The surface covered by the binder comprised a helix near the target's C-terminus, a neighbouring loop flanked by strand residues, and an arginine from a separate helix. The target was an MmyB-like transcription regulator ligand binding domain-containing protein from Actinomycetes, and the binder was a nanobody of 125 residues.

Target sequence: MRPSVLRIVEGLHDQPAYVRNNRMDIPAANPLARALLSEVFEQEPANTCRFVLLDPRATRLYPDWERVARDAVGVLRVEVAKNPYDRELSNLIGELSTRSDAFRTMWGAHDVHVFTEGTKRFHHPAVGEMELVHESLDLPGEQGLSITVYGADPGTPAADALKLLASWAASQNRDAAASQADTEH

Starting nanobody sequence: QVQLQESGGGLVQAGGSLRLSCAASGRTPGIPIMGWFRKAPGKEREFVAAISLKRDSTYYADSVKGRFAFSRDNAKNTVYLQMNSLKPEDTAVYYCVALPPRDKDGDRHIDNYYWGQGTQVTVSS

Predicted complex (target, then binder):
């Protein structure tokens, strides 16, 4: 991944932003995105599809979980059609098929329409519910990579929650630094 | 179940200082974040500052960074906003906010953010 892509993501201080690949791994994220998706980043590699379909906390993080799950399955279906011999993608689908009843049902339902909405509701463990708008930006020079950015309209409760989330994100960064280098009292 | 009491607002000349207080009472153990927002007539509510109560980390809006300082008194469940070098554009009603503690099931309910009644700050030129 080019350093300029990382600079773009890190430069979006007021909006959660992350890079995703065609398997929905998150190879890079700014601090606010790591805070928004804190439960997703508890596993390595961080993968939004694996979280949505396998982690029981997903139904709390996403009040509209069924739609989020169907969208994720739809993305994987599109990516398999584009890359039918991608072994890592096939392994992910096999894992999800083995471990998730919901994945098996949604994969077999044959709905080929993927609706990408501009909004997503979150029930964040630290700051509660936020309805965020999002955009996805493809990276022409980086095959299979895109940047996802979330935001909220000024004056809305979601905008308030994002500002409070930024305070929580700063706390998380301080905790990480403290555990690595804390020798002072 | 959390009640917030703001104090310390008033009228001050440009360049002056005020200290706002927000005292939390009720079910205060476990509040993760407290903060300040402000609302001026004809403008959207604006974030001012917040503090993580677990780690004593502060975060400021760019418009107040370097002029405002957030602090707390753990013994009194009270947070303070020291406002220095005040400008007429700082005129607003200032609201204290506290995020709810987790309930017994570990949930936070966003419609239960606790807000104070607000305290008026007026900065004359």

Residues were numbered sequentially along each chain, rather than by an antibody convention. At the start, all three complementarity-determining regions (CDRs) and part of the framework met the target. CDR1, CDR2 and the framework lay along the helix bearing target residues D160, L164, S167 and W168, while CDR3 extended across target H123 to E129 and reached R60.

Each round compared a single substitution with the parent sequence, meaning the best design up to that point. All structures and outcomes described here were predicted by computation, and none was checked by experiment.

## Round 1: P100L

P100L replaced a CDR3 proline that had no stable contact with the target. The variant scored far below the parent sequence and was discarded. It could not be placed on the target with confidence, so no new contacts could be assigned. Because proline restricts the backbone, P100 may have held CDR3 in a shape that allowed its neighbours to reach the target.

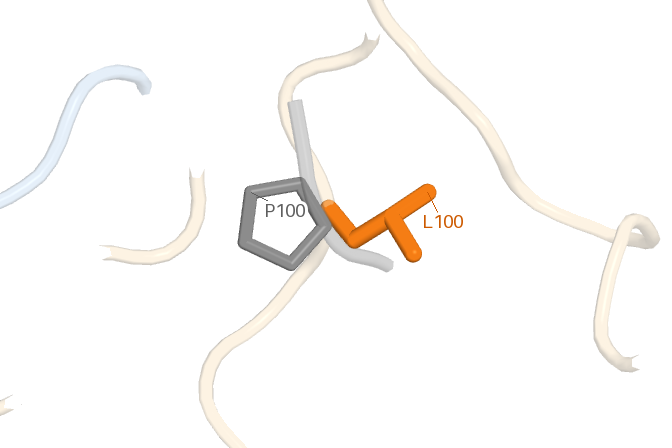
P100L, with the variant laid onto the parent's pose, the old side chain gray and the new one orange; target residues, blue in close-ups, were too distant to draw. Here and below, any dashes link polar atoms that lie close in one sampled model; the text counts only contacts that most of the models share.

## Round 2: L99V

L99V shortened a CDR3 side chain that rested against target V127 and L164, between the loop and the helix. The result was a large predicted gain, and the variant became the parent sequence.

V99 still touched V127 but no longer reached L164. Nanobody V97 now met L164 and Y113 met target A161, while I33 lost contact with target W168, and R108 with target A126. The shorter, β-branched valine probably let the surrounding residues settle more comfortably against this hydrophobic patch, even though it touched less of the target itself.

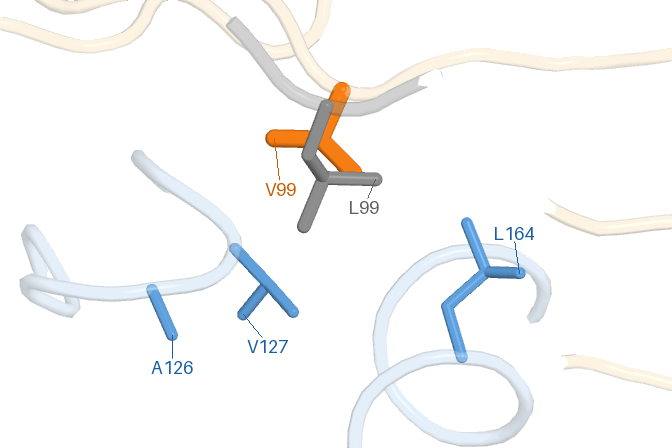
L99V beside target residues A126, V127 and L164.

## Round 3: D107G

D107G removed a CDR3 side chain that formed a salt bridge with target R60 and lay against H123. The variant scored about level with the parent sequence, which was retained.

The pose shifted, and G107 formed a backbone hydrogen bond to H123. Nanobody R102 gained a salt bridge with target E39 and a hydrogen bond to the H123 backbone, whereas D105 and G106 lost their backbone bonds to target R60. The new polar contacts may have compensated for those given up.

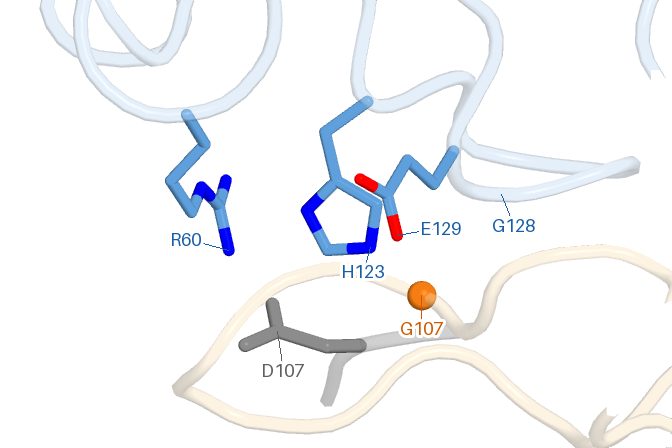
D107G with target residues R60, H123, G128 and E129.

## Round 4: R102Y

R102Y replaced a CDR3 arginine that hydrogen-bonded to the backbone of target P125 but sat near another positive charge, target R60. Predicted binding was essentially unchanged, and the substitution was not kept.

Y102 hydrogen-bonded to R60 and lay against both R60 and P125. Among other changes, nanobody I33 regained target W168, while the backbone bonds from D105 and G106 to target R60 disappeared. Any relief of charge repulsion seemed to be offset by adjustments elsewhere in the loop.

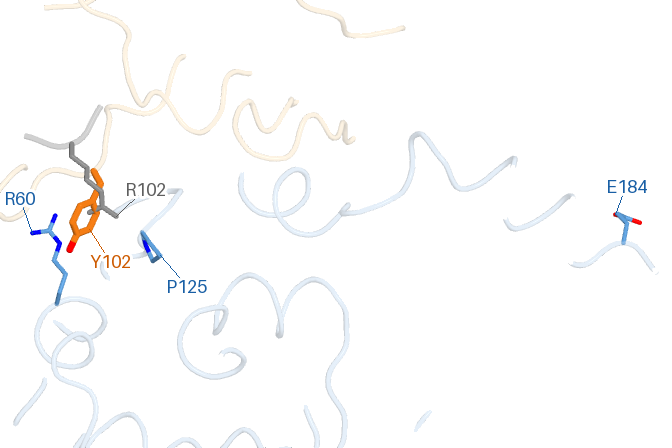
R102Y with target residues R60, P125 and E184.

## Round 5: R108P

R108P altered a CDR3 residue that hydrogen-bonded to target H123 and the P125 backbone, touched G128 and shared a main-chain hydrogen bond with E129. The substitution was predicted to boost binding and joined L99V in the parent sequence.

In a shifted pose, P108 kept the G128 contact and the bond with E129 but gave up the other hydrogen bonds. Nanobody Y59 gained a hydrogen bond to target D14, although this acid also came close to the like-charged nanobody D62. Proline can still accept a hydrogen bond through its carbonyl, and its ring may have steadied the backbone in a conformation suited to pairing with E129.

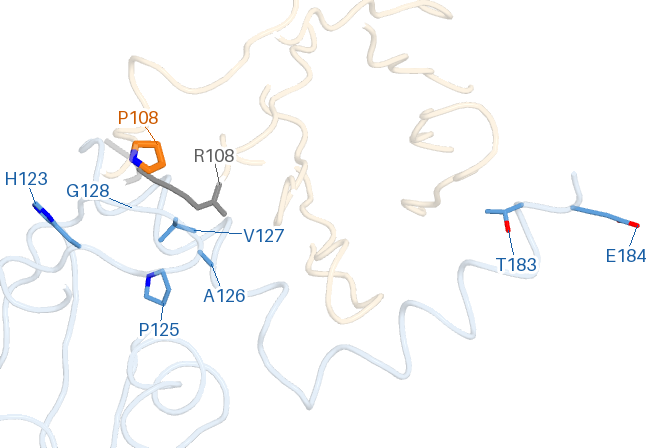
R108P alongside target residues H123 and P125 to G128.

## Round 6: N112R

N112R introduced a positive charge at a CDR3 position with no persistent target contact. This variant scored below the parent sequence and was dropped. R112 found no lasting partner either. Elsewhere, nanobody V97 and Y113 gained contacts with the helix, while S52 lost its packing against target S167 and R55 its bond to the target W168 backbone. The effect was presumably indirect, as contacts at the substituted position did not explain it.

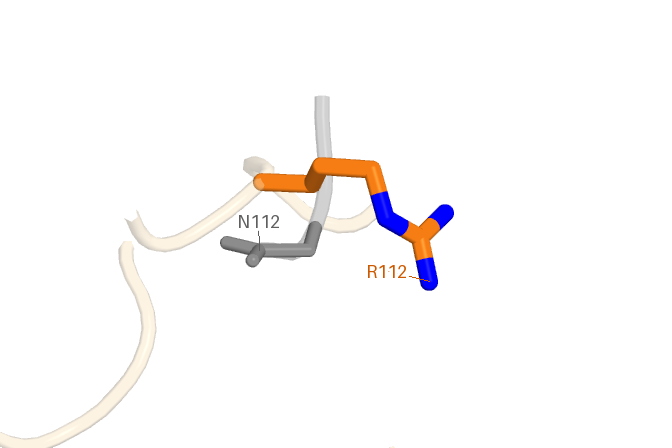
N112R, with no target residue near enough to be drawn.

## Round 7: S52V

S52V changed a CDR2 serine that sat against target S167 and W168 and hydrogen-bonded to both. A large predicted loss followed, and serine was retained.

V52 touched S167, W168 and S171 but made neither hydrogen bond. Nanobody R55 also lost its hold on W168, and A50 parted from target L164. Exchanging a small polar group for a branched hydrocarbon probably disturbed the seating of CDR2 on the helix.

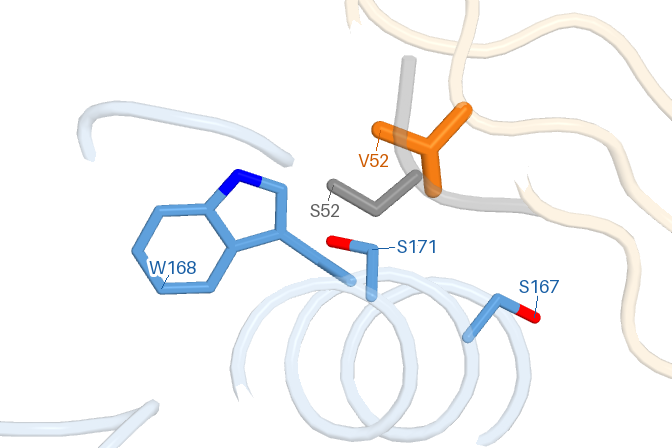
S52V against target residues S167, W168 and S171.

## Round 8: R102Y

R102Y recurred in the parent sequence that now carried P108. Here R102 lay against target P125 and the like-charged R60, and hydrogen-bonded to the H123 backbone. The substitution was predicted to diminish binding and was not adopted.

Y102 still touched R60 and P125 but lacked the bond to H123. Target R60 also lost its salt bridge with nanobody D107 and its hydrogen bonds to the D103 and G106 backbones. Unlike in round 4, tyrosine formed no hydrogen bond in return, which may explain why the same substitution fared differently in this background.

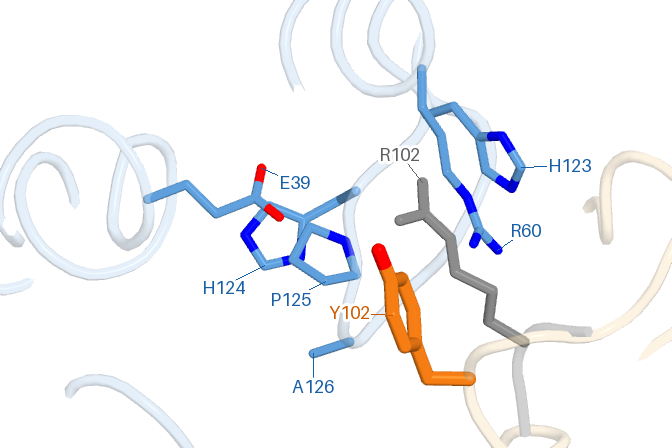
R102Y among target residues E39, R60 and H123 to A126.

## Round 9: K104V

K104V replaced a CDR3 lysine that only grazed target R60. There was no appreciable predicted gain or loss, so the parent sequence stood. V104 made no consistent target contact, suggesting that neither the charge nor the length of lysine contributed much here.

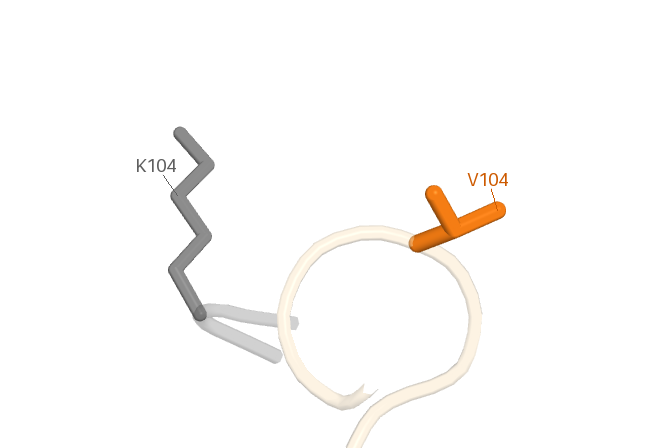
K104V, with the old binder laid onto the new pose and no target residue close enough to show.

## Round 10: K104G

K104G removed the same lysine side chain, with its marginal contact to target R60, altogether. The variant scored below the parent sequence and was set aside.

G104 gained a backbone hydrogen bond to R60 as its neighbour D103 lost one, an exchange that did not obviously account for the result. Since valine had been tolerated, the likelier cause was the flexibility of glycine, which can make a loop more costly to order.

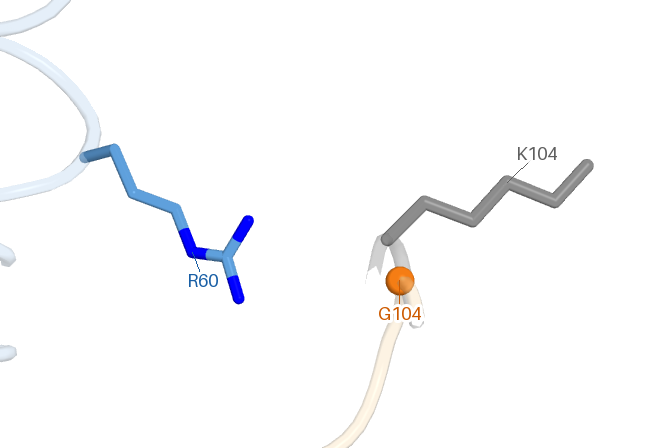
K104G next to target residue R60.

## Round 11: S57V

S57V replaced a CDR2 serine that hydrogen-bonded to the backbone of target S167. The outcome was a predicted loss, leaving the parent sequence unchanged.

V57 touched target A170, S171 and R174, but its side chain could not form that bond. Nanobody R55 meanwhile left target W168 for a salt bridge with D175. The added contacts apparently did not make up for the hydroxyl.

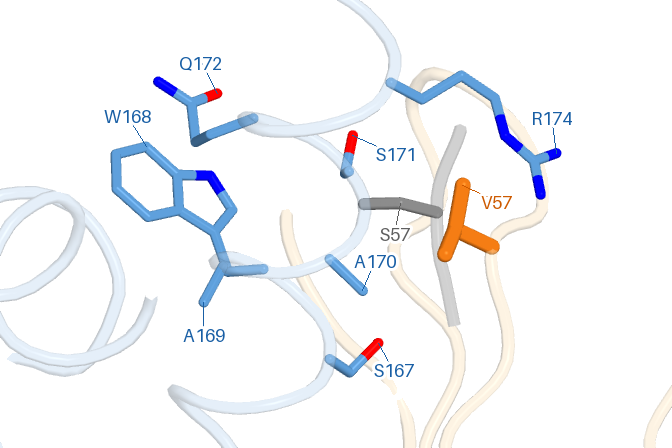
S57V near target residues S167 to Q172 and R174.

## Round 12: S57R

S57R put a long, charged side chain in place of the same serine and its bond to target S167. It scored below the parent sequence and was rejected. R57 merely brushed target S167, A169, A170, Q172 and N173. Although arginine can donate hydrogen bonds, it was probably too long to present a donor where serine had.

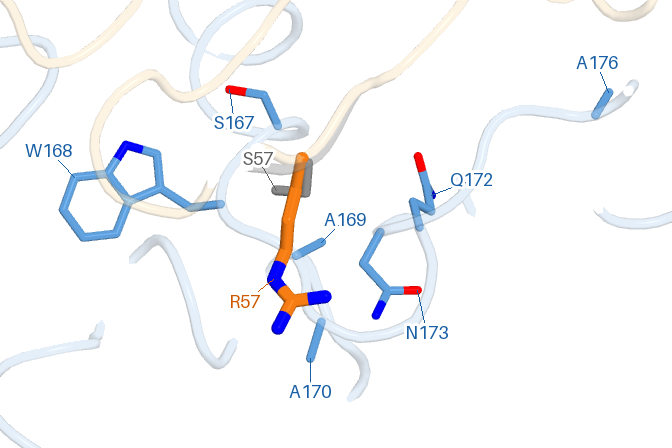
S57R near target residues including S167, A169, A170, Q172 and N173.

## Round 13: S57T

S57T added a methyl group to the serine that bonded to the target S167 backbone. The variant scored on a par with the parent sequence and was not carried forward.

T57 preserved the hydrogen bond and also touched target A170. Threonine resembles valine in shape but has a hydroxyl, so the comparison pointed to a short hydrogen-bond donor as the useful feature at this position.

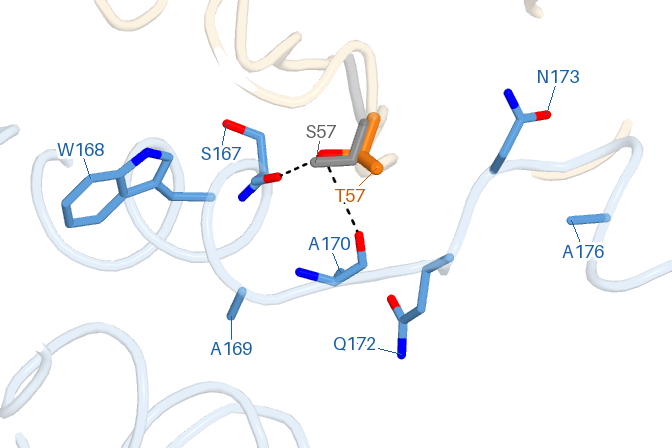
S57T near target residues including S167, W168 and A170.

## Round 14: I33L

I33L moved the branch point of a CDR1 side chain that nestled against target L164 and W168. It was predicted to diminish binding, and isoleucine stayed. L33 retained both partners and added target A126, so the contacts alone gave no explanation. The β-branched shape of isoleucine may simply have fitted better.

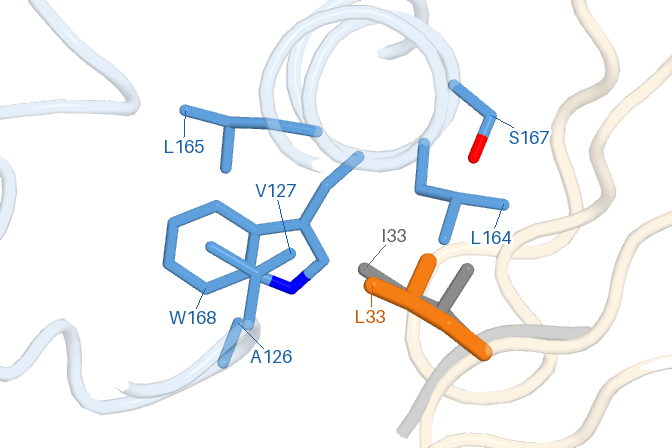
I33L with target residues including A126, V127, L164 and W168.

## Round 15: S52K

S52K placed lysine at the CDR2 position where serine hydrogen-bonded to target S167 and W168. The predicted loss was large, and the parent sequence was kept. No reliable pose emerged for the variant. A long, charged side chain was plausibly hard to accommodate so close to the helix.

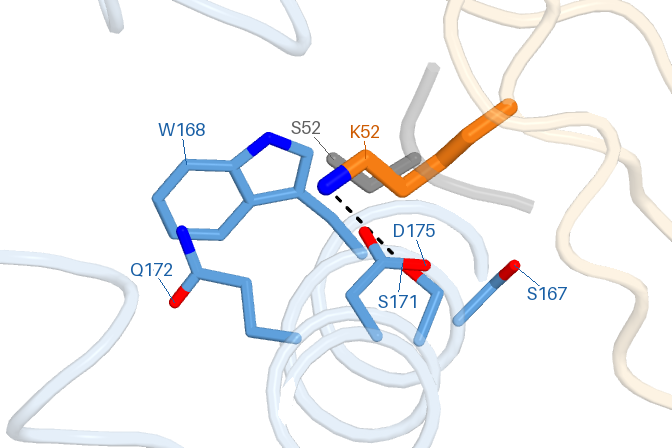
S52K with target residues S167, W168, S171, Q172 and D175.

## Round 16: S52I

S52I exchanged the same serine, bonded to target S167 and W168, for isoleucine. The variant scored below the parent sequence and was not retained.

Like valine, I52 touched S167, W168 and S171 without hydrogen bonding. The pose shifted, and nanobody R55 traded target W168 for a salt bridge with D175. This rearrangement may have softened the predicted loss relative to valine, and it suggested that size alone did not govern the position.

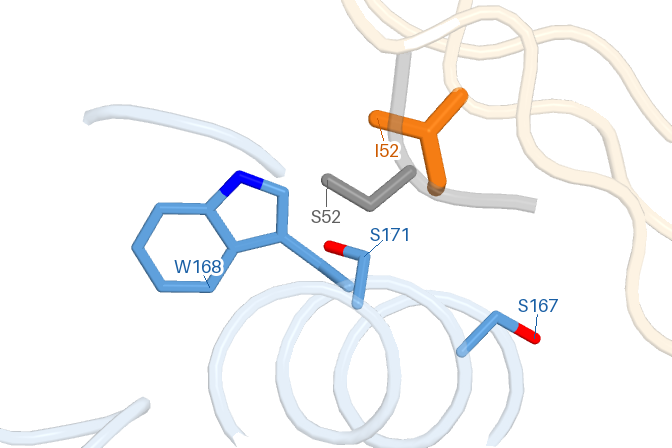
S52I against target residues S167, W168 and S171.

## The resulting design and the target's preferences

The best design carried L99V and R108P. It scored far above the starting nanobody, and its interface was predicted with confidence.

Final sequence: QVQLQESGGGLVQAGGSLRLSCAASGRTPGIPIMGWFRKAPGKEREFVAAISLKRDSTYYADSVKGRFAFSRDNAKNTVYLQMNSLKPEDTAVYYCVAVPPRDKDGDPHIDNYYWGQGTQVTVSS

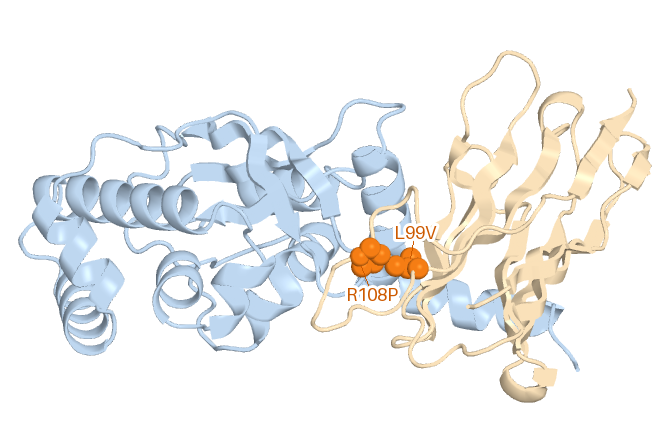
The final complex, with the target pale blue, the nanobody pale orange and the side chains introduced by L99V and R108P as orange spheres.

Along the helix, the predictions favoured a hydrophobic surround for target L164, supplied by nanobody I33, F37, A50 and Y113 and bordered by a salt bridge from R45 to target D160. Shape mattered in this region: isoleucine was preferred to leucine at position 33, and valine was strongly preferred to leucine at position 99, facing target V127. Near target S167 and W168, they favoured small hydroxyl-bearing residues, namely serine at nanobody position 52 and serine or threonine at 57.

Along the target loop, the predictions favoured proline at nanobody position 108, paired through its backbone with target E129. With that proline present, arginine was preferred to tyrosine at 102, in an arrangement where nanobody D103, G106 and D107 engaged target R60. The changes to avoid were aliphatic or long basic side chains at 52 and 57, along with leucine at 100, glycine at 104 and arginine at 112. These last three positions had little or no contact with the target, so the predictions appeared to favour preserving the shape of CDR3 as well as the contacts it made.